User: Which surface of the ribonuclease P protein component from Coprobacter does this minibinder cover?

Target: MANFKLTQAERLCGKKRIDALFTSGNSFIVYPYRIVYRSASDTDNVPVSMFVSIPKKRFKRAVKRNLIRRRIKEAYRKNKHILTDTLQSQETALDMAILYLDREILDYQTLEKKLKDLLQKLKEKVCKESCEKNLPKPNDS

Starting binder: NERMKLIIFMIFTLIRMIEKLIEAIEDGDKKEAKRSYQMTETFYYVLEDVIEEELEAQAAEAQ

Folding the sequences together gives this model.
Amino acid sequence: MANFKLTQAERLCGKKRIDALFTSGNSFIVYPYRIVYRSASDTDNVPVSMFVSIPKKRFKRAVKRNLIRRRIKEAYRKNKHILTDTLQSQETALDMAILYLDREILDYQTLEKKLKDLLQKLKEKVCKESCEKNLPKPNDS
Amino acid sequence: NERMKLIIFMIFTLIRMIEKLIEAIEDGDKKEAKRSYQMTETFYYVLEDVIEEELEAQAAEAQ
Repeated sequence: MANFKLTQAERLCGKKRIDALFTSGNSFIVYPYRIVYRSASDTDNVPVSMFVSIPKKRFKRAVKRNLIRRRIKEAYRKNKHILTDTLQSQETALDMAILYLDREILDYQTLEKKLKDLLQKLKEKVCKESCEKNLPKPNDS
Repeated sequence: NERMKLIIFMIFTLIRMIEKLIEAIEDGDKKEAKRSYQMTETFYYVLEDVIEEELEAQAAEAQ
């Protein structure tokens, strides 16, 4: 997990970024994930900062929540390049939170496949914003 | 402590998110109300995780 060793409550910029993420961010679902994300422009050296949240309502034992969290984080670590290469080329950063929506502990292959789909969709959204400038305003010049 | 300061800050954020949700409902903006509700719901679960971490830390300290 990149910067969100920050689940520790000691950074002031963490508070503002968390607030901005949820008050100004965008969201979509790639089941079993709901993602909230927001571009951040002032990160020092980390392209992605993230939370992974597993609802206690459905998984009351911490052991199960930690297992799911570890699987999602590992899938991210193995596949983060799908997103981070694009962010680095655009010199931008992203804050995100992932909420696990399923009532069961899905197997690693499923979690990884769906996380790759999530990262690809997120890449497209980030690229689309950047690629919009290829549509010329009429330079009719 | 720093985690308590974060929790307090997040509670105020939650209040503002609920106010925005109420506003969207009053305006009859179904799309914004759905978006706002889902954001508020997700934020609630993140806040719940932070609160649990603090309560577990307090329990460990008392032992």

Expert: It covers a target helix bearing K15, D19 and F22, the neighboring strands with R34, V36 and S53, and a basic edge formed by K56, R65 and R69. Binder helix 1 follows the target helix, while helix 2 crosses F22 and the strands. All structures and binding effects here are computed, not measured. Each mutant is compared with the parent sequence, meaning the best design so far.

User: What does E2→A do in helix 1?

Expert: Predicted binding is unchanged, and the parent sequence stays. Neither side chain makes a steady contact with the target from this position near the binder's N-terminus.

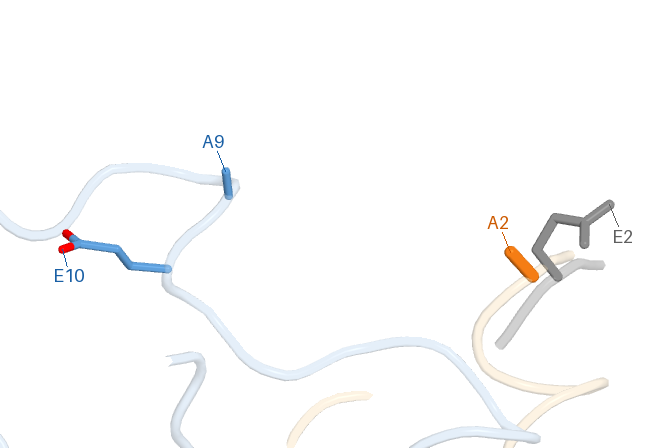
E2→A near target A9 and E10, with the old side chain gray, the new one orange and target residues blue. Only one of the repeated predictions is pictured each time, with dashes for its possible hydrogen bonds; a bond that most other predictions lack is treated as absent in the text.

User: And M10→L with M17→D?

Expert: The predicted loss is large. Binder M10 grazes target I18 and M17 rests on target F22, but the mutant cannot be placed reliably on the target. A carboxylate beside an aromatic ring is a plausible culprit, though the substitutions are not separated.

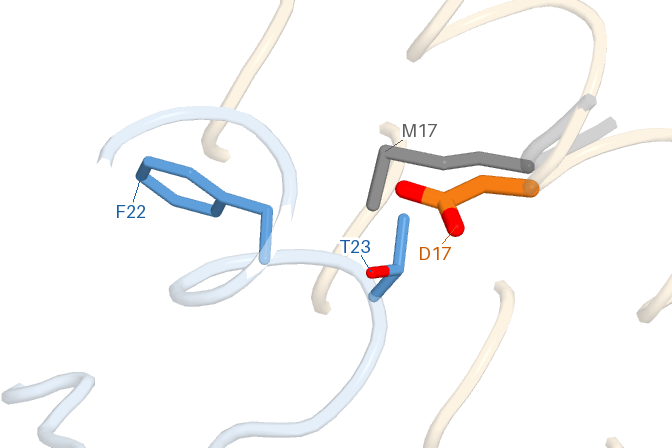
M17→D, laid onto the parent's pose, with target F22 and T23.

User: What about E48→Q in helix 2?

Expert: It is predicted to be tolerated, without displacing the parent sequence. Glutamate only brushes target K56, and glutamine lies more fully against it, so the charge seems dispensable at this stage.

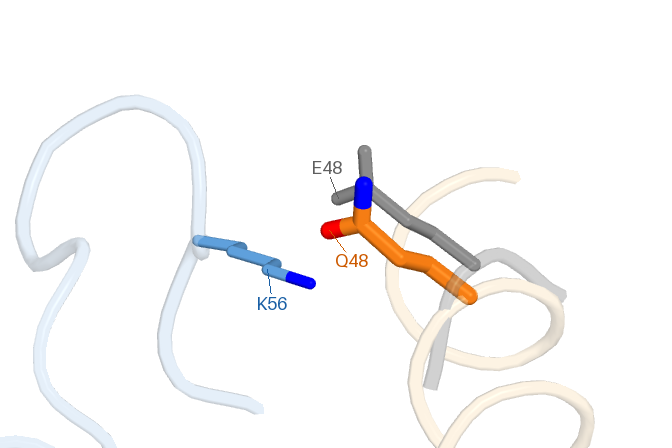
E48→Q with target K56.

User: How do T13→I and D49→T fare together?

Expert: Predicted affinity increases, and this mutant becomes the parent sequence. Binder I13 gives up threonine's hydrogen bond to target D19 but still leans on that residue. Binder T49 keeps the hydrogen bond to target S53 while losing the salt bridge to R69. Those lost polar contacts may barely repay the cost of shedding water, but neither substitution can be credited alone.

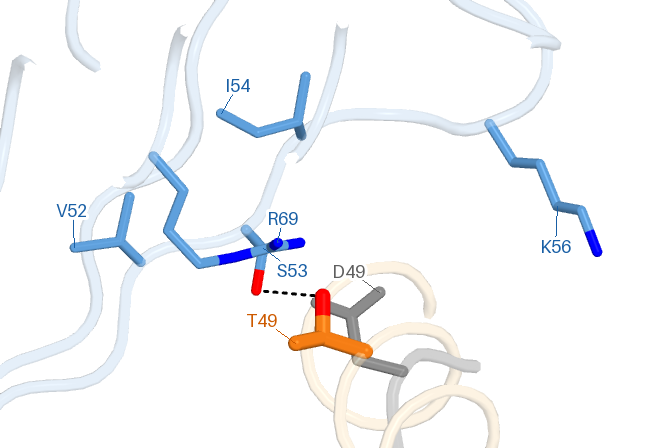
D49→T with target S53, K56 and R69.

User: What happens with M39→F?

Expert: Predicted binding stays level, so M39 remains. The ring keeps methionine's contacts with target F22 and V36 and reaches G25, N26 and S27. However, binder T42 loses touch with target L99, and binder V46 with F22, which may cancel any benefit.

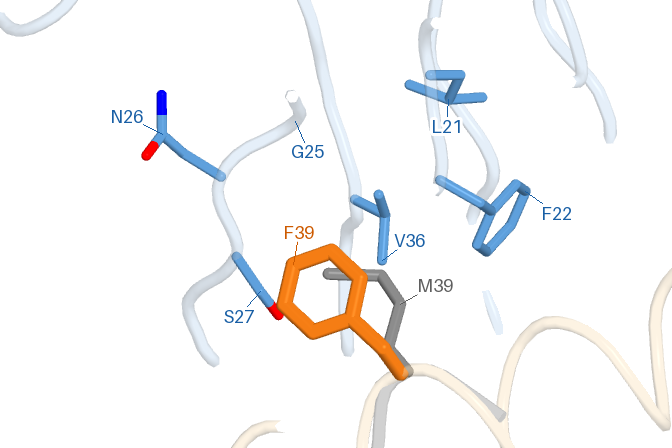
M39→F with target F22, G25, N26, S27 and V36.

User: And F9→L with E48→V?

Expert: Predicted binding is sharply reduced. Binder F9 spans target K15 and D19, whereas leucine reaches only K15. In this parent, E48 lies along target K56 and hydrogen-bonds to its backbone; valine does neither. The salt bridge from binder E52 to target R65 also disappears. Either substitution could be responsible.

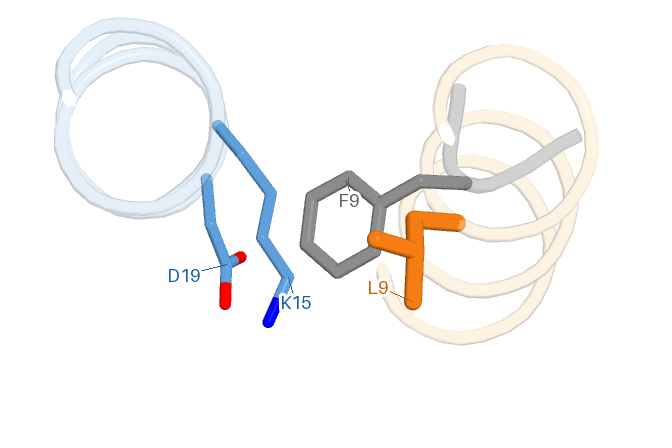
F9→L with target K15 and D19.

User: What do I13→L and F43→L do?

Expert: The pair is predicted to boost binding, and both join the parent sequence. Binder L13 reaches target I18 as well as D19, while L43 keeps the contact with target F22. Binder M39 picks up target G25, and T42 loses target L99. The added nonpolar contact with I18 may help, although a better fit at position 43 could also contribute.

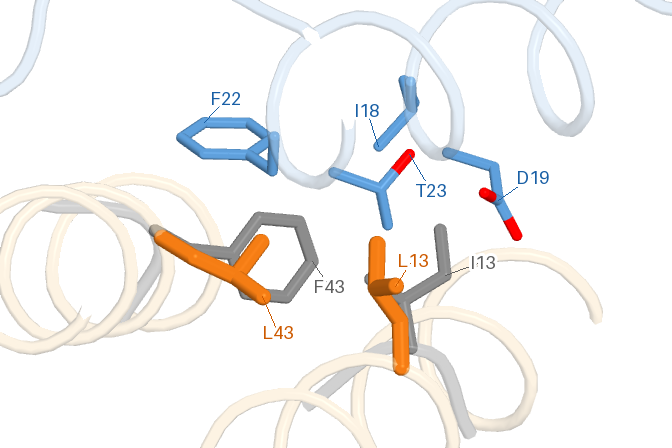
I13→L and F43→L with target I18, D19, F22 and T23.

User: How does E48→Y compare?

Expert: It brings a large predicted loss. Tyrosine only skims target K56 and K57, giving up the hydrogen bond to the K56 backbone. Binder Y45 loses its hydrogen bond to target K57 and E52 its salt bridge to target R65, although binder E56 gains one with target K56. Given the earlier tolerance of glutamine, this position probably suits a slender, flexible polar side chain.

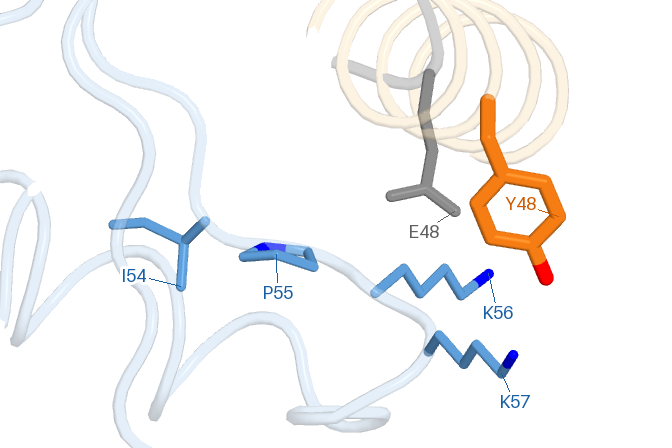
E48→Y with target P55, K56 and K57.

User: What about F9→K with L13→R?

Expert: Predicted affinity decreases steeply. Binder K9 makes no lasting contact where phenylalanine covers target K15 and D19. Binder R13 forms a salt bridge with D19 and a hydrogen bond to target T23, but leaves I18, and binder R16 loses its own bridge to D19. The mutant apparently sacrifices nonpolar contact merely to swap one ion pair for another.

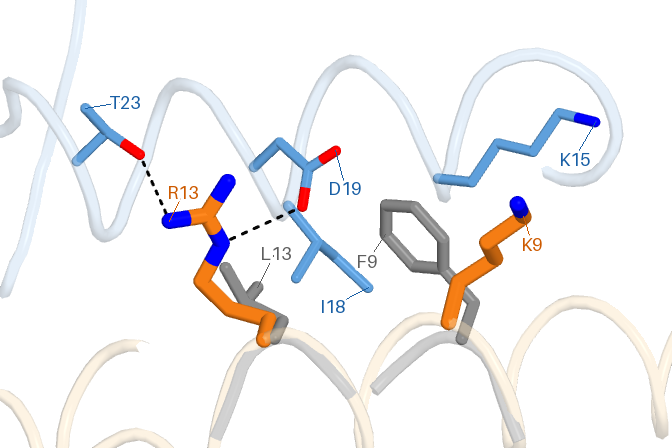
L13→R and F9→K with target K15, I18, D19 and T23.

User: Does L6→I matter?

Expert: Predicted binding is essentially the same, and L6 is retained. Leucine lightly touches target K15 and I18, while isoleucine settles against K15. Either aliphatic shape seems adequate here.

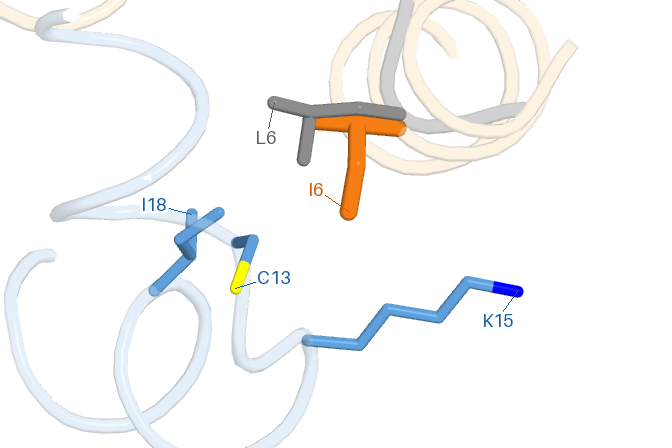
L6→I with target K15 and I18.

User: And M17→I with E52→Y?

Expert: Together they are predicted to diminish binding. Binder I17 keeps target F22 but loses methionine's reach to T23. Binder Y52 rests on target K56 instead of forming a salt bridge with R65. New hydrogen bonds, from binder R35 to the backbone of target T23 and G25 and from binder Q38 to target S27, apparently do not compensate.

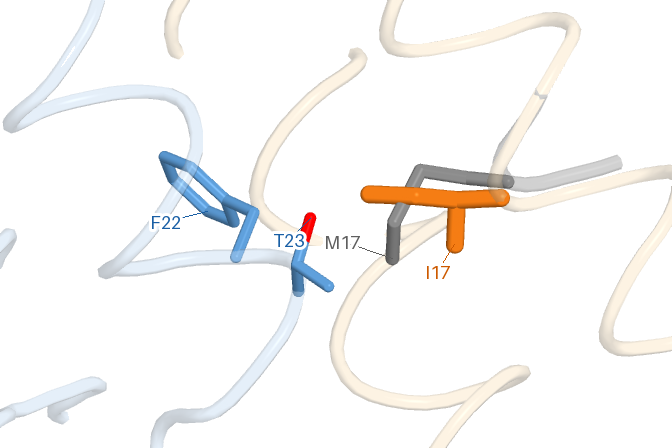
M17→I with target F22 and T23.

User: What comes of T49→I with E52→A?

Expert: Predicted binding is reduced. Binder I49 touches target S53 but has no hydroxyl to hydrogen-bond with, and A52 cannot pair with target R65. Binder M39 also trades target F22 for N26. Both substitutions remove polar contacts, so either may account for the loss.

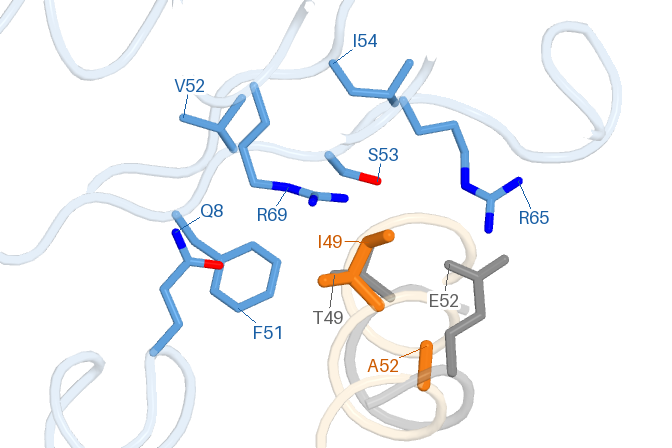
T49→I and E52→A with target S53, R65 and R69.

User: What does L13→E do?

Expert: It is predicted to be highly damaging. Glutamate loses the contact with target I18 and puts a negative charge beside target D19, whose salt bridge with binder R16 disappears. Repulsion and lost nonpolar contact probably act together.

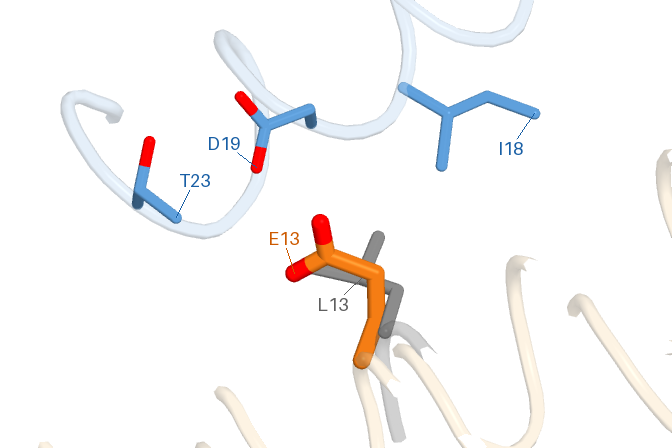
L13→E with target I18, D19 and T23.

User: And R35→M?

Expert: Predicted affinity holds steady, so R35 stays. Arginine just grazes target G25 and methionine just grazes target S27, suggesting that little depends on this side chain in the current parent.

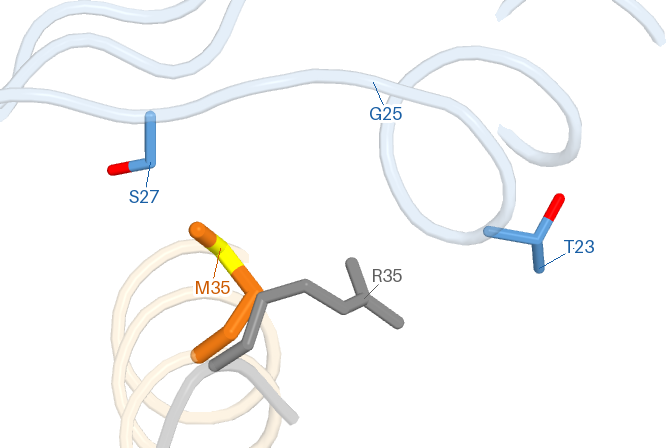
R35→M with target T23, G25 and S27.

User: How about L43→V with T49→E?

Expert: Predicted binding falls greatly. Binder V43 still meets target F22, though with a shorter side chain, and binder L13 shifts from target I18 to F22. Binder E49 exchanges the hydrogen bond to target S53 for a salt bridge with R69, and binder E53 gains one with target R11. These ion pairs may be poor compensation for a disturbed fit, but the cause is not isolated.

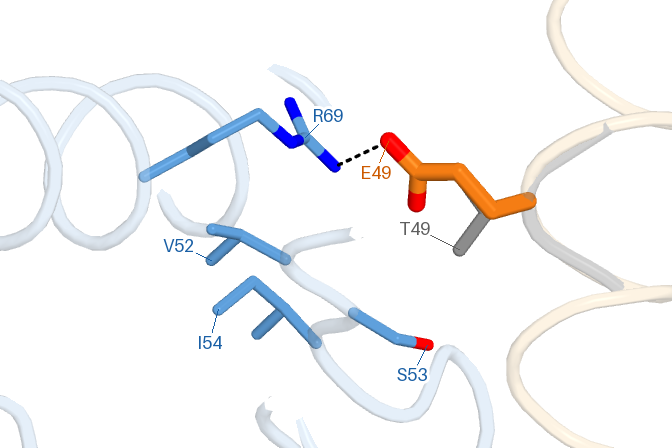
T49→E with target S53 and R69.

User: What is the effect of M17→F with E53→N?

Expert: Predicted affinity decreases. Binder F17 meets target F22 but not T23, while binder position 53 has no steady contact before or after. That points tentatively to the loss of methionine's flexible reach, although removing a negative charge near a basic target could also matter.

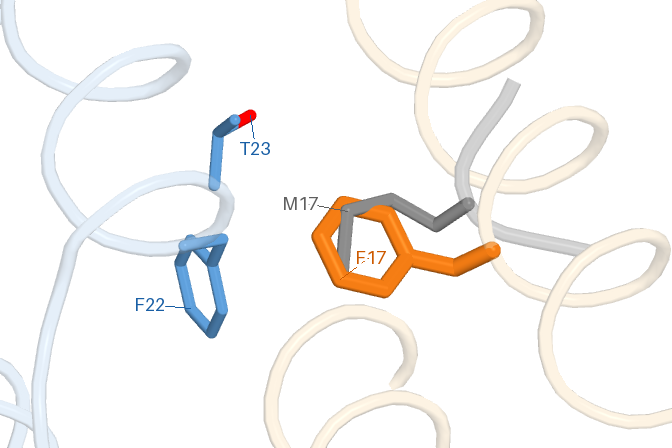
M17→F with target F22 and T23.

User: And Q38→I?

Expert: It is predicted to be advantageous and enters the parent sequence. Glutamine only brushes target S27 and R34, whereas isoleucine lies against R34, plausibly along the arginine's nonpolar stem. Elsewhere, binder E2 gains a salt bridge with target R11, R35 hydrogen-bonds to the backbone of target T23, and M39 loses target F22, so the benefit may not be wholly local.

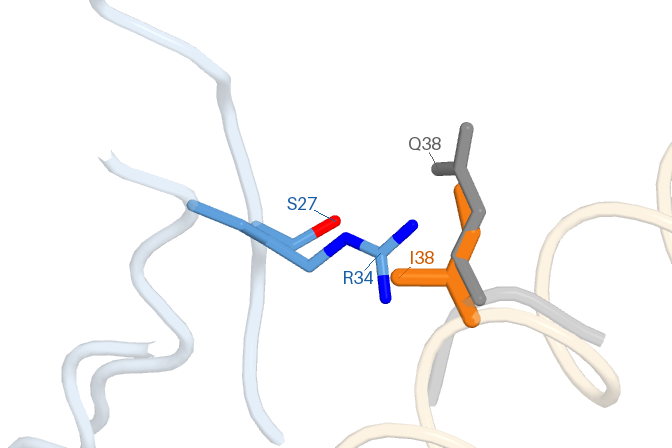
Q38→I with target S27 and R34.

User: Which design is best overall?

Expert: The one carrying T13→L, Q38→I, F43→L and D49→T, which shows a large predicted gain over the start and a confidently modelled interface.

Final binder: NERMKLIIFMIFLLIRMIEKLIEAIEDGDKKEAKRSYIMTETLYYVLETVIEEELEAQAAEAQ

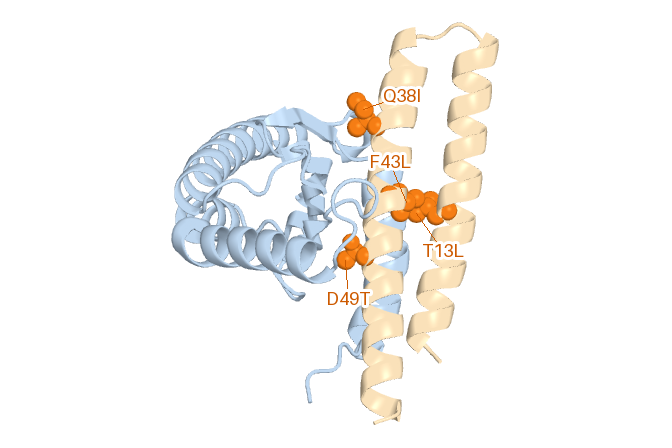
The final complex, with the target pale blue, the binder pale orange and side chains that differ from the start as orange spheres.

User: What does this target want from a binder?

Expert: The predictions favor nonpolar cover along the target helix: binder F9 over K15 and D19, L13 over I18 and D19, and M17, L43 and V46 around F22. They also favor isoleucine at binder position 38, against target R34.

Polar contacts frame that patch. Binder R16 pairs with target D19, E41 with R34 and E52 with R65. Binder T42 hydrogen-bonds to target R34, while the Y45 backbone and the small hydroxyl side chain of T49 engage target S53. Binder position 48 seems to need a flexible polar residue beside target K56. Positions 2, 6, 35 and 39 each tolerate the alternative tried.

The predictions argue most directly against an acid at binder position 13 and tyrosine at 48. Paired substitutions also caution against replacing F9, M17 or E52, shortening L43, or giving up the hydrogen bond from T49. Despite the target's many basic residues, a new salt bridge is no guarantee of better predicted binding.